The starting design is a 123-residue nanobody (VHH) modelled against a DUF1858 domain-containing protein from Peptostreptococcus, which it meets with both its framework and its CDR loops.

Target sequence: MSNLKSEEVFLESRSGIRLDTPVRELFEKFSYLKEYLVMVNPKFNQLKSMASIGGLDKMTVSDLADLGNMPAESIIYMMESRISED

Starting design: QLQLQESGPGLVKPSETLSLTCTVSGGSVSEGNNYWGWIRQPPGKGLEWIGDIDSDGETFYNPSLENRVTISVDTSKNQFSLKLSSVTAADTAVYYCARFSRGSSPGRGSAVRGQGTLVTVSS

The two are predicted to dock like this:
């Protein structure tokens, strides 16, 4: 019976991505992630205009979740998935 | 409490469509602030995100899987499903359904995940 139960799992990002990871740091380390996020969800087009006016300076992964109206866990999974393609 | 269970064929022939269903109990697929998703792990590889569907029916798919993915919800059965078309051996993996939530944020990401089901793509 216990073997059939779903489990809450805590994400462990192999790339060290956490909810409080600065977005600027992520995009500097993995330059393809901004365009990847845009391909997944058009709401992330806002990242391009925000970058041009310094809007990313204090943004974290948690803020990406809010911007995209997506769970932070999904965003971490999708970014890890893209990173692992390299 | 929330339970997710994957079901579907364990063997799929190349070029056919992989079809899986996730049955949700202890919660509702229509409840707001939830995303119903699929992830997979090919042999010897890390977890790969396939896609999510939100409570409004909006979908988000991994661009690497492009036009091959369809995720849908059946509210009358409290289920959501995955269809992955035109499969090849590269699609062999353990497939997991999951619930992601936009509720209170813990200090790290978390999700509720099913136990997984192996799907082998083979002639």
């Amino acid at each position: 019976m216990s073997n059939l139960k779903s489990e809450e799992v805590f994400l462990e990002s192999r790339s060290g991505i956490r909810l409080d990871t600065p977005v600027r740091e992520l995009f500097e380390k993995f330059s393809y992630l901004k365009e990847y996020l845009v391909m997944v969800n058009p709401k992330f087009n806002q990242l391009k205009s925000m970058a041009s006016i310094g809007g990313l300076d204090k943004m974290t992964v948690s803020d990406l979740a809010d911007l995209g109206n997506m769970p932070a866990e999904s965003i971490i999974y999708m970014m890890e998935s893209r990173i692992s393609e390299d | 409490q929330l339970q997710l269970q994957e079901s579907g064929p364990g063997l799929v022939k190349p070029s056919e469509t992989l079809s899986l269903t996730c049955t949700v109990s202890g919660g509702s697929v229509s409840e707001g602030n939830n995303y119903w998703g699929w992830i997979r792990q090919p042999p010897g590889k890390g977890l790969e995100w396939i896609g999510d569907i939100d409570s409004d029916g909006e979908t988000f798919y991994n661009p690497s899987l492009e036009n091959r993915v369809t995720i849908s919800v059946d509210t009358s059965k409290n289920q959501f499903s995955l269809k992955l078309s035109s499969v090849t051996a590269a699609d062999t993996a353990v497939y997991y359904c999951a619930r992601f939530s936009r509720g209170s944020s813990p200090g790290r990401g978390s999700a509720v995940r099913g136990q997984g089901t192996l799907v082998t793509v083979s002639s």

All structures are computed, and each statement about binding comes from a prediction of the interface rather than a measurement. Residues are numbered sequentially along each chain, without an antibody numbering scheme.

Binder Ile39, Leu47, Trp49 and Phe100 gather around Tyr77 on a target helix, and binder Asp52 hydrogen-bonds to nearby target Ser74. Binder Tyr35, Phe60 and Arg102 cover the target's Asn69–Met70–Pro71 loop, with Arg102 also forming a salt bridge to target Asp66. The backbones of binder Ala111 and Arg113 pair with a target strand at Val9 and Glu7. Each variant carries one binder substitution and is compared with the parent sequence, meaning the best design up to that point.

Phe60Tyr, in CDR2, is predicted to be neutral, and the parent sequence is kept. Either ring rests against target Asn41 and Met70. The added hydroxyl gains no hydrogen bond to the target, suggesting that the shared aromatic ring is the useful part.

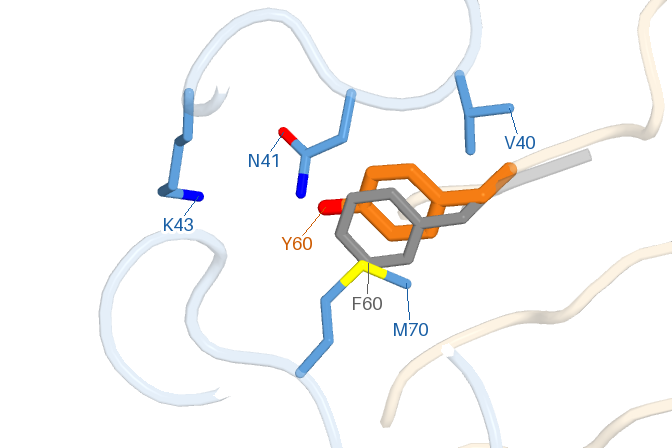
Phe60Tyr beside target Val40, Asn41, Lys43 and Met70, with the old side chain in gray, the new one in orange and target residues in blue. Each close-up shows one of several predicted models, with close polar atoms joined by dashes; the description keeps to bonds found in a majority of the models.

Ser101Arg, in CDR3, is predicted to be beneficial and enters the parent sequence. Serine and arginine both only graze target Pro71, so the contacts do not explain the gain.

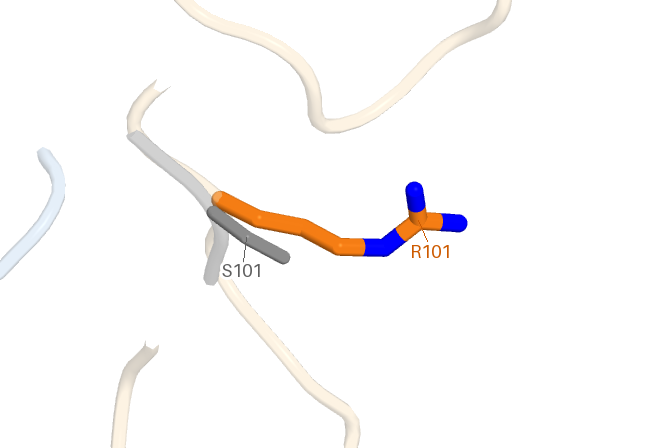
Ser101Arg, with no target residue near enough to be drawn.

With Tyr35Ile, in CDR1, predicted affinity is lower. Tyrosine lies against target Met70 and Pro71 and hydrogen-bonds to the backbone of Asn69, whereas isoleucine reaches only Pro71. Binder Arg102 gains a bond to that backbone but loses its packing against Met70 and Pro71. The shorter, branched side chain probably covers too little of the loop, and Tyr35 stays.

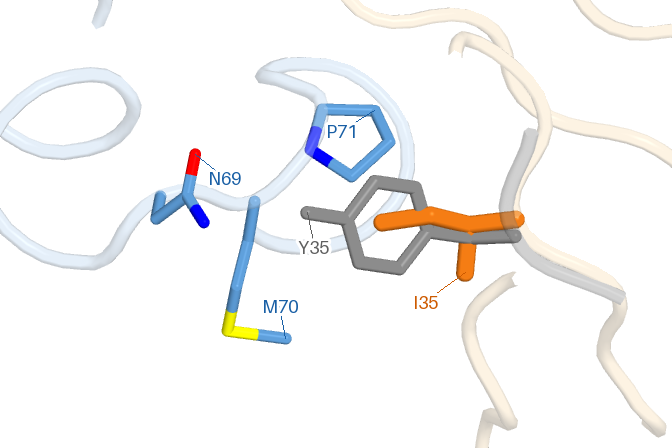
Tyr35Ile beside target Asn69, Met70 and Pro71.

The CDR3 variant Phe100His is predicted to bind more weakly and is set aside. Histidine retains the contacts with target Pro71 and Tyr77 but not the one with Glu73. The backbone hydrogen bonds from binder Leu4 and Arg113 to target Ser6 and Glu7 also disappear. A smaller, more polar ring may fit this central site less well.

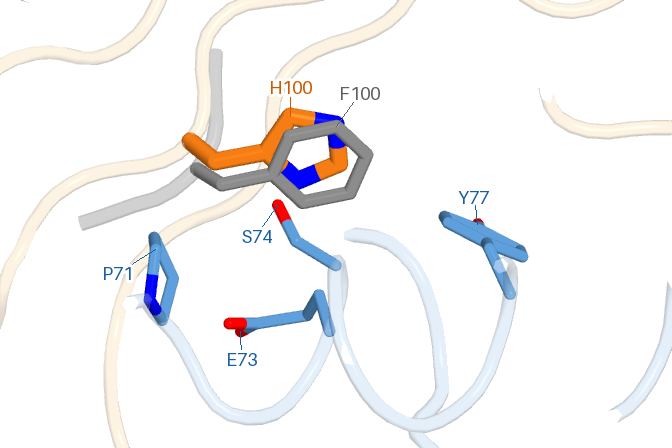
Phe100His among target Pro71, Glu73, Ser74 and Tyr77.

Ser110Ile, further along CDR3, leaves predicted affinity about the same and is not retained. The backbone hydrogen bond to target Glu73 persists, and isoleucine adds packing against Glu8 and Phe10 of the target strand, without evident benefit.

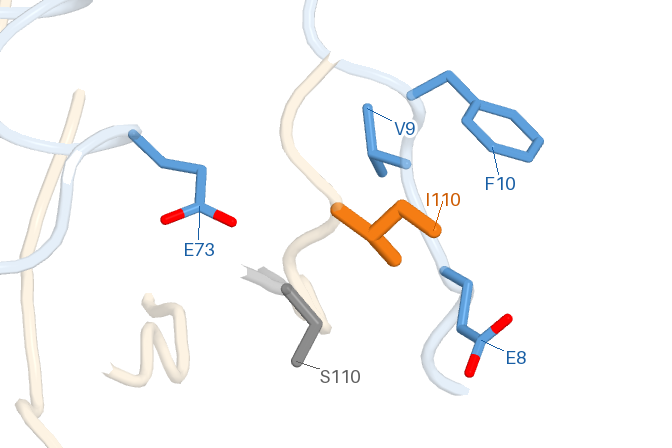
Ser110Ile with target Glu8, Val9, Phe10 and Glu73.

At the adjacent CDR3 position, Ala111His is predicted to bind more tightly and joins Arg101 in the parent sequence. Alanine offers only a backbone hydrogen bond to target Val9. Histidine keeps it, packs against target Val9 and Tyr77, and hydrogen-bonds to Tyr77. Binder Ser110 also gains contacts with target Glu8 and Phe10, and binder Gln3 a bond to target Ser6. The benefit plausibly comes from a polar ring that spans the gap between strand and helix.

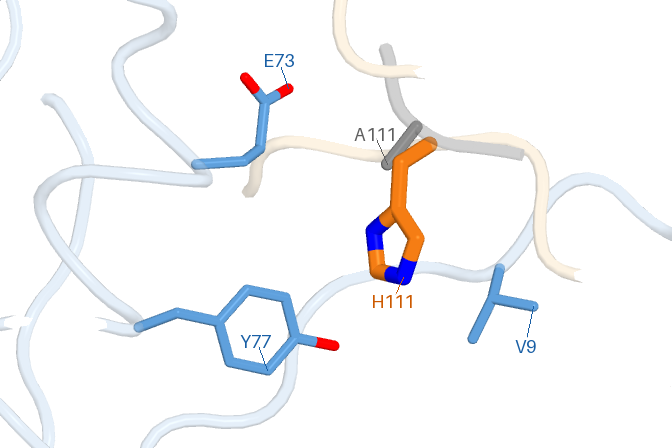
Ala111His with target Val9, Glu73 and Tyr77.

Arg102Asp, in CDR3, is predicted to be strongly deleterious and is discarded. In the parent sequence, arginine forms a salt bridge with target Asp66, hydrogen-bonds to Asn69 and the Ala65 backbone, and lies along Asn69 and Met70. Aspartate scarcely reaches Asn69. Lost length and a negative charge near target Asp66 may both contribute, although this variant cannot separate them.

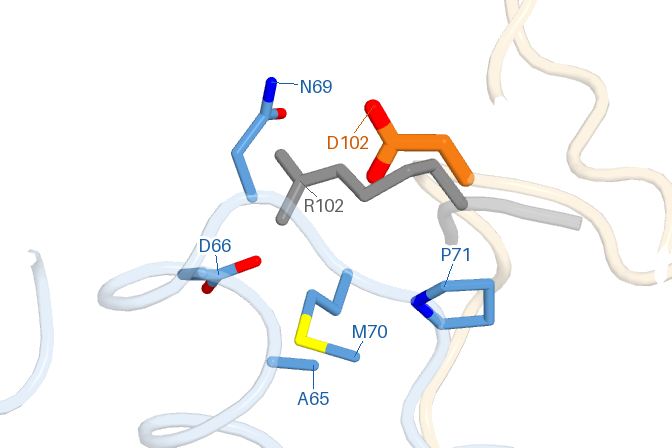
Arg102Asp with target Ala65, Asp66, Asn69, Met70 and Pro71.

For Phe60Thr, predicted affinity is much lower, so phenylalanine remains. Threonine still touches target Met70 but no longer Asn41. Contacts shift elsewhere too: binder Trp49 gains packing against target Met70 and Ser74 while losing its backbone bond to Ser81, and binder Arg102 loses its salt bridge. Removing the large ring appears to disturb the fit well beyond CDR2.

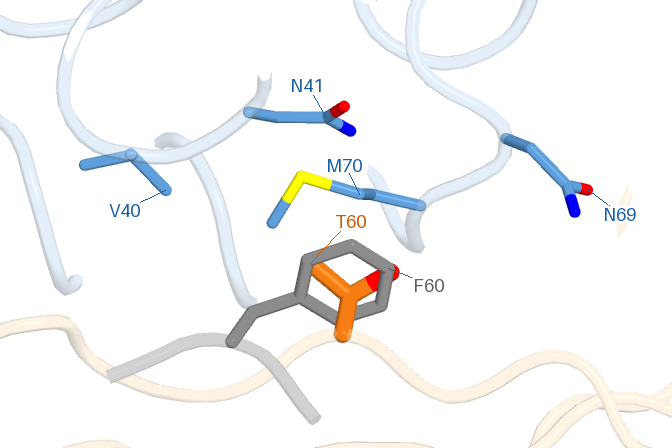
Phe60Thr near target Val40, Asn41, Asn69 and Met70.

Tyr35Phe is predicted to be beneficial and is carried forward with Arg101 and His111. The ring still covers target Met70 and Pro71, while the hydrogen bond to the Asn69 backbone goes with the hydroxyl. Binder Gln115 gains contact with target Lys5, but binder Arg102 loses its salt bridge and its contact with Met70. Together with Tyr35Ile, this suggests that the ring matters more than the hydroxyl, whose bond may not repay the cost of shedding water.

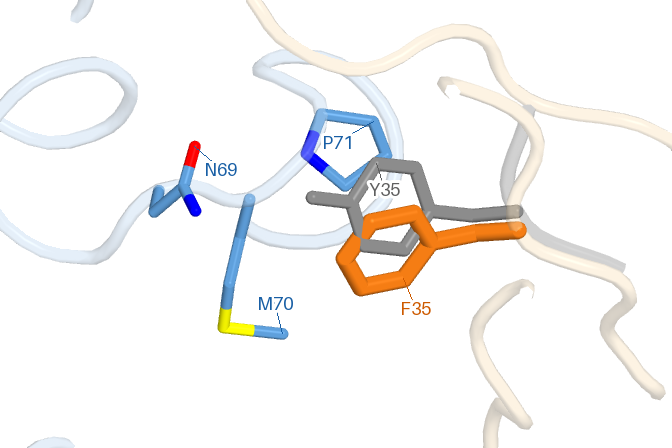
Tyr35Phe against target Asn69, Met70 and Pro71.

Gly107Ser, in CDR3, is predicted to be neutral and is not adopted. Glycine has no persistent target contact, and serine merely brushes target Leu19, as might be expected at the edge of the interface. Binder Arg102 loses a hydrogen bond to target Asn69 at no evident cost.

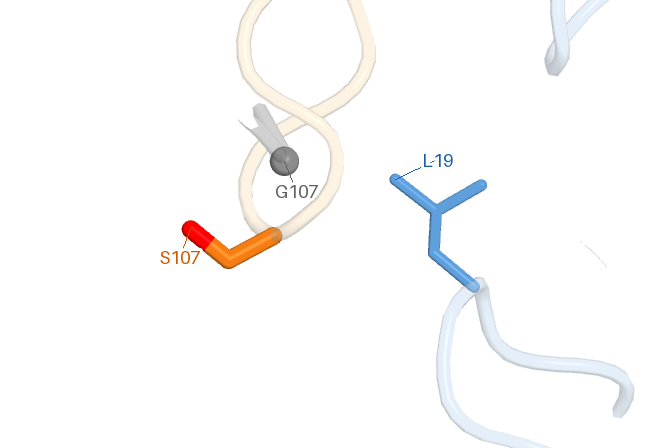
Gly107Ser near target Leu19.

The CDR2 variant Asp52Arg is predicted to bind far more weakly, so the parent sequence keeps aspartate. Aspartate hydrogen-bonds to Ser74 on the target helix. The arginine variant cannot be placed reliably on the target, so its contacts are unknown. One possibility is that a long, positively charged side chain does not fit where the short acidic one sits.

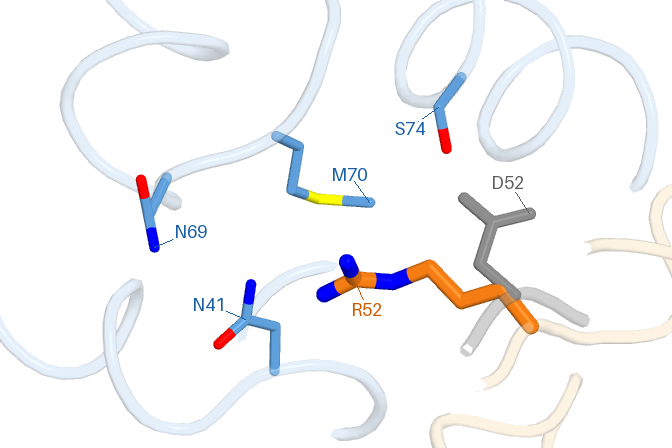
Asp52Arg with target Asn41, Asn69, Met70 and Ser74.

Arg108Asn, in CDR3, has little effect on predicted affinity, and the parent sequence stands. Arginine makes glancing contact with target Phe10 and Leu19, and asparagine with Phe10 alone, so neither seems to contribute much. A new backbone bond between binder Gly103 and target Ala72 brings no net gain.

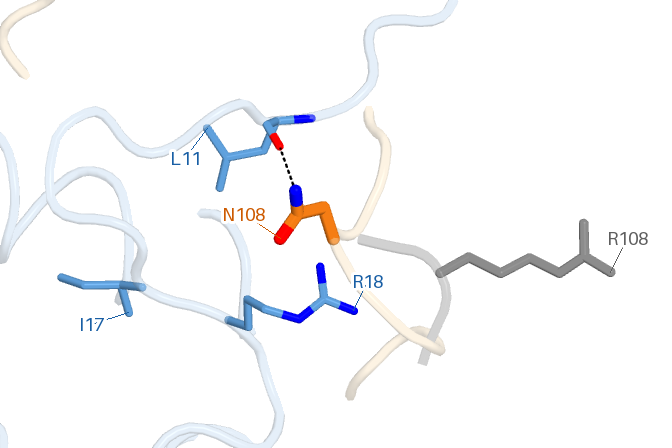
Arg108Asn near target Leu11, Ile17 and Arg18, with the old binder superimposed on the new pose.

The Ser110Lys variant is predicted to bind about as tightly as the parent sequence, which keeps serine. Lysine replaces a hydrogen bond to target Glu8 with a salt bridge and extends the packing from Glu8 and Phe10 to Val9. Serine, isoleucine and lysine all preserve the backbone bond to target Glu73, which may be why the side chain makes so little difference.

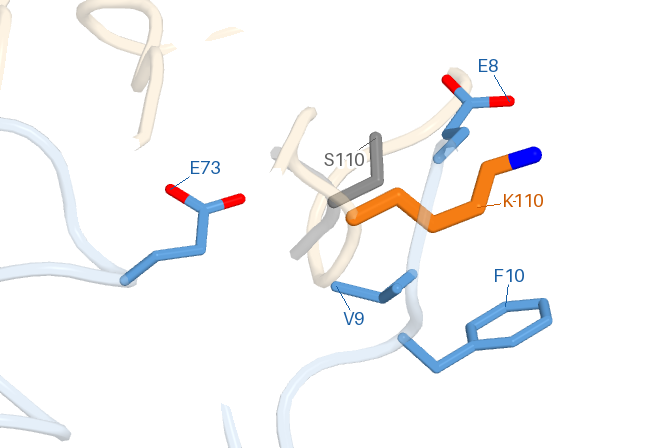
Ser110Lys with target Glu8, Val9, Phe10 and Glu73.

Arg101Ala is predicted to be neutral, and arginine is retained. Arginine only skims target Pro71, and alanine does the same to Pro71 and Glu73, while binder Phe100 gains contact with target Ser74. The earlier benefit of replacing serine therefore seems not to require a long, positive side chain.

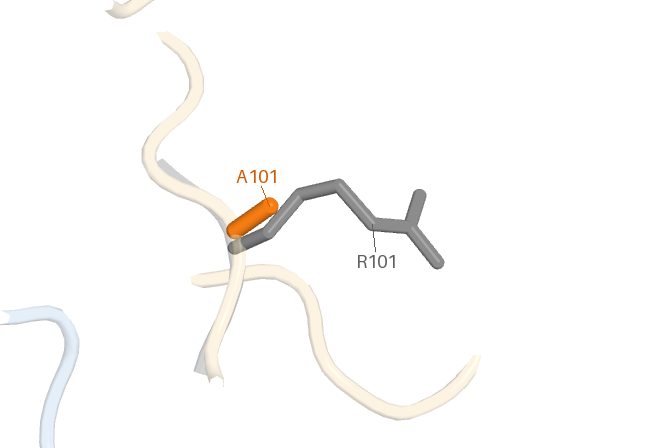
Arg101Ala, with no target residue close enough to appear.

Phe100His, now made in the parent sequence carrying Phe35 and His111, is again predicted to be deleterious and is dropped. This time histidine keeps the contacts with target Pro71, Glu73 and Tyr77. However, binder Leu47 leaves Tyr77, and binder Gln3 and Ser110 lose hydrogen bonds to target Ser6 and Glu8. Both backgrounds point to a preference for the more hydrophobic ring.

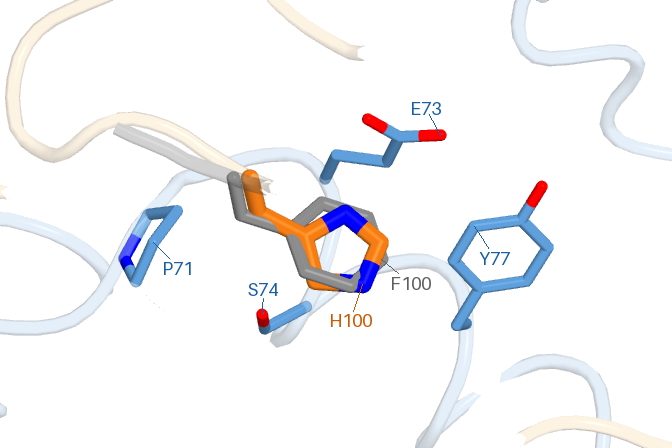
Phe100His beside target Pro71, Glu73, Ser74 and Tyr77.

Phe60Ile lowers predicted affinity and is not kept. Isoleucine touches target Asn41 and Met70 as phenylalanine does, but binder Trp49 rearranges its contacts, again losing the bond to target Ser81, and binder Pro63 loses target Met39. With tyrosine neutral and threonine strongly deleterious in the predictions, the position appears to need a broad aromatic face that an aliphatic group only partly replaces.

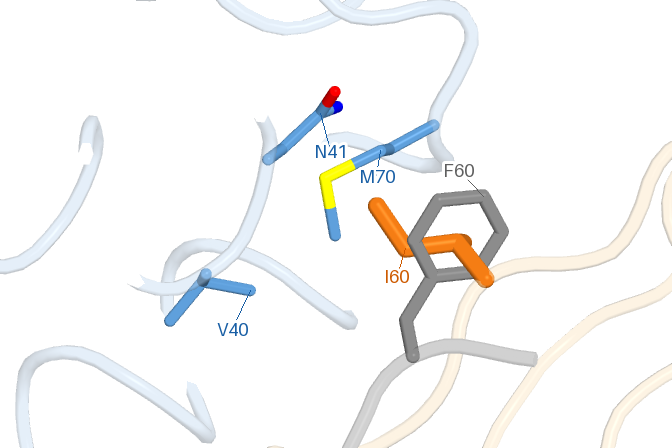
Phe60Ile with target Val40, Asn41 and Met70.

The CDR3 variant Gly103Glu is predicted to bind more weakly, leaving the parent sequence unchanged. Glycine lightly touches target Asp66, whereas glutamate finds no stable partner on the target. Binder His111 loses its hydrogen bond to target Tyr77, although binder Glu58 gains a salt bridge to target Lys43. Repulsion from Asp66 or the loss of glycine's backbone freedom could be responsible.

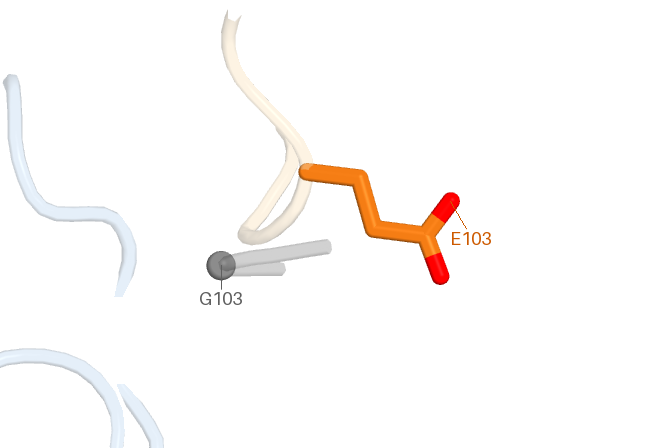
Gly103Glu, with the old binder superimposed on the new pose and no target residue near enough to be drawn.

The best design overall is Tyr35Phe+Ser101Arg+Ala111His. Its predicted affinity is much higher than that of the starting design, and its interface is modelled with confidence.

Final design: QLQLQESGPGLVKPSETLSLTCTVSGGSVSEGNNFWGWIRQPPGKGLEWIGDIDSDGETFYNPSLENRVTISVDTSKNQFSLKLSSVTAADTAVYYCARFRRGSSPGRGSHVRGQGTLVTVSS

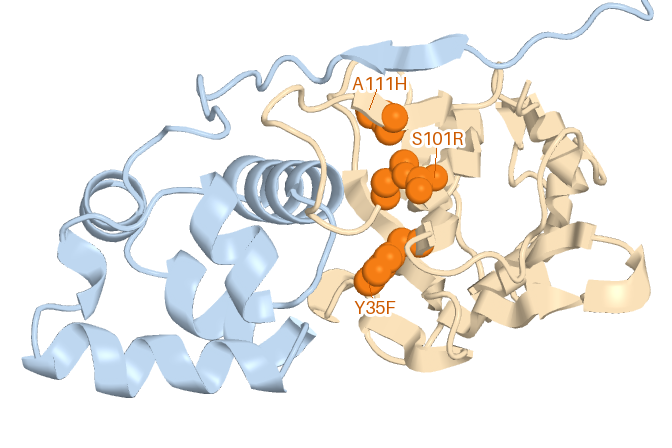
The whole final complex, with the target in pale blue, the binder in pale orange and the side chains that differ from the start as orange spheres.

The predictions favor a binder that surrounds target Tyr77 with hydrophobic side chains (Ile39, Leu47, Trp49 and Phe100) and covers the target's Met70–Pro71 loop with aromatic rings. Of the residues tried, phenylalanine does best at binder positions 35 and 100, and phenylalanine or tyrosine serves at 60. Histidine at 111 adds packing and a hydrogen bond to target Tyr77 while preserving the backbone pairing with the target strand. Among polar binder residues, the predictions favor the short Asp52 facing target Ser74 and the long Arg102 near target Asp66 and Asn69.

They disfavor branched, nonaromatic residues at binder positions 35 and 60, histidine at 100, arginine at 52, and acidic residues at 102 or 103. Positions 107, 108 and 110 tolerate the substitutions tried, but added contacts there bring no predicted gain.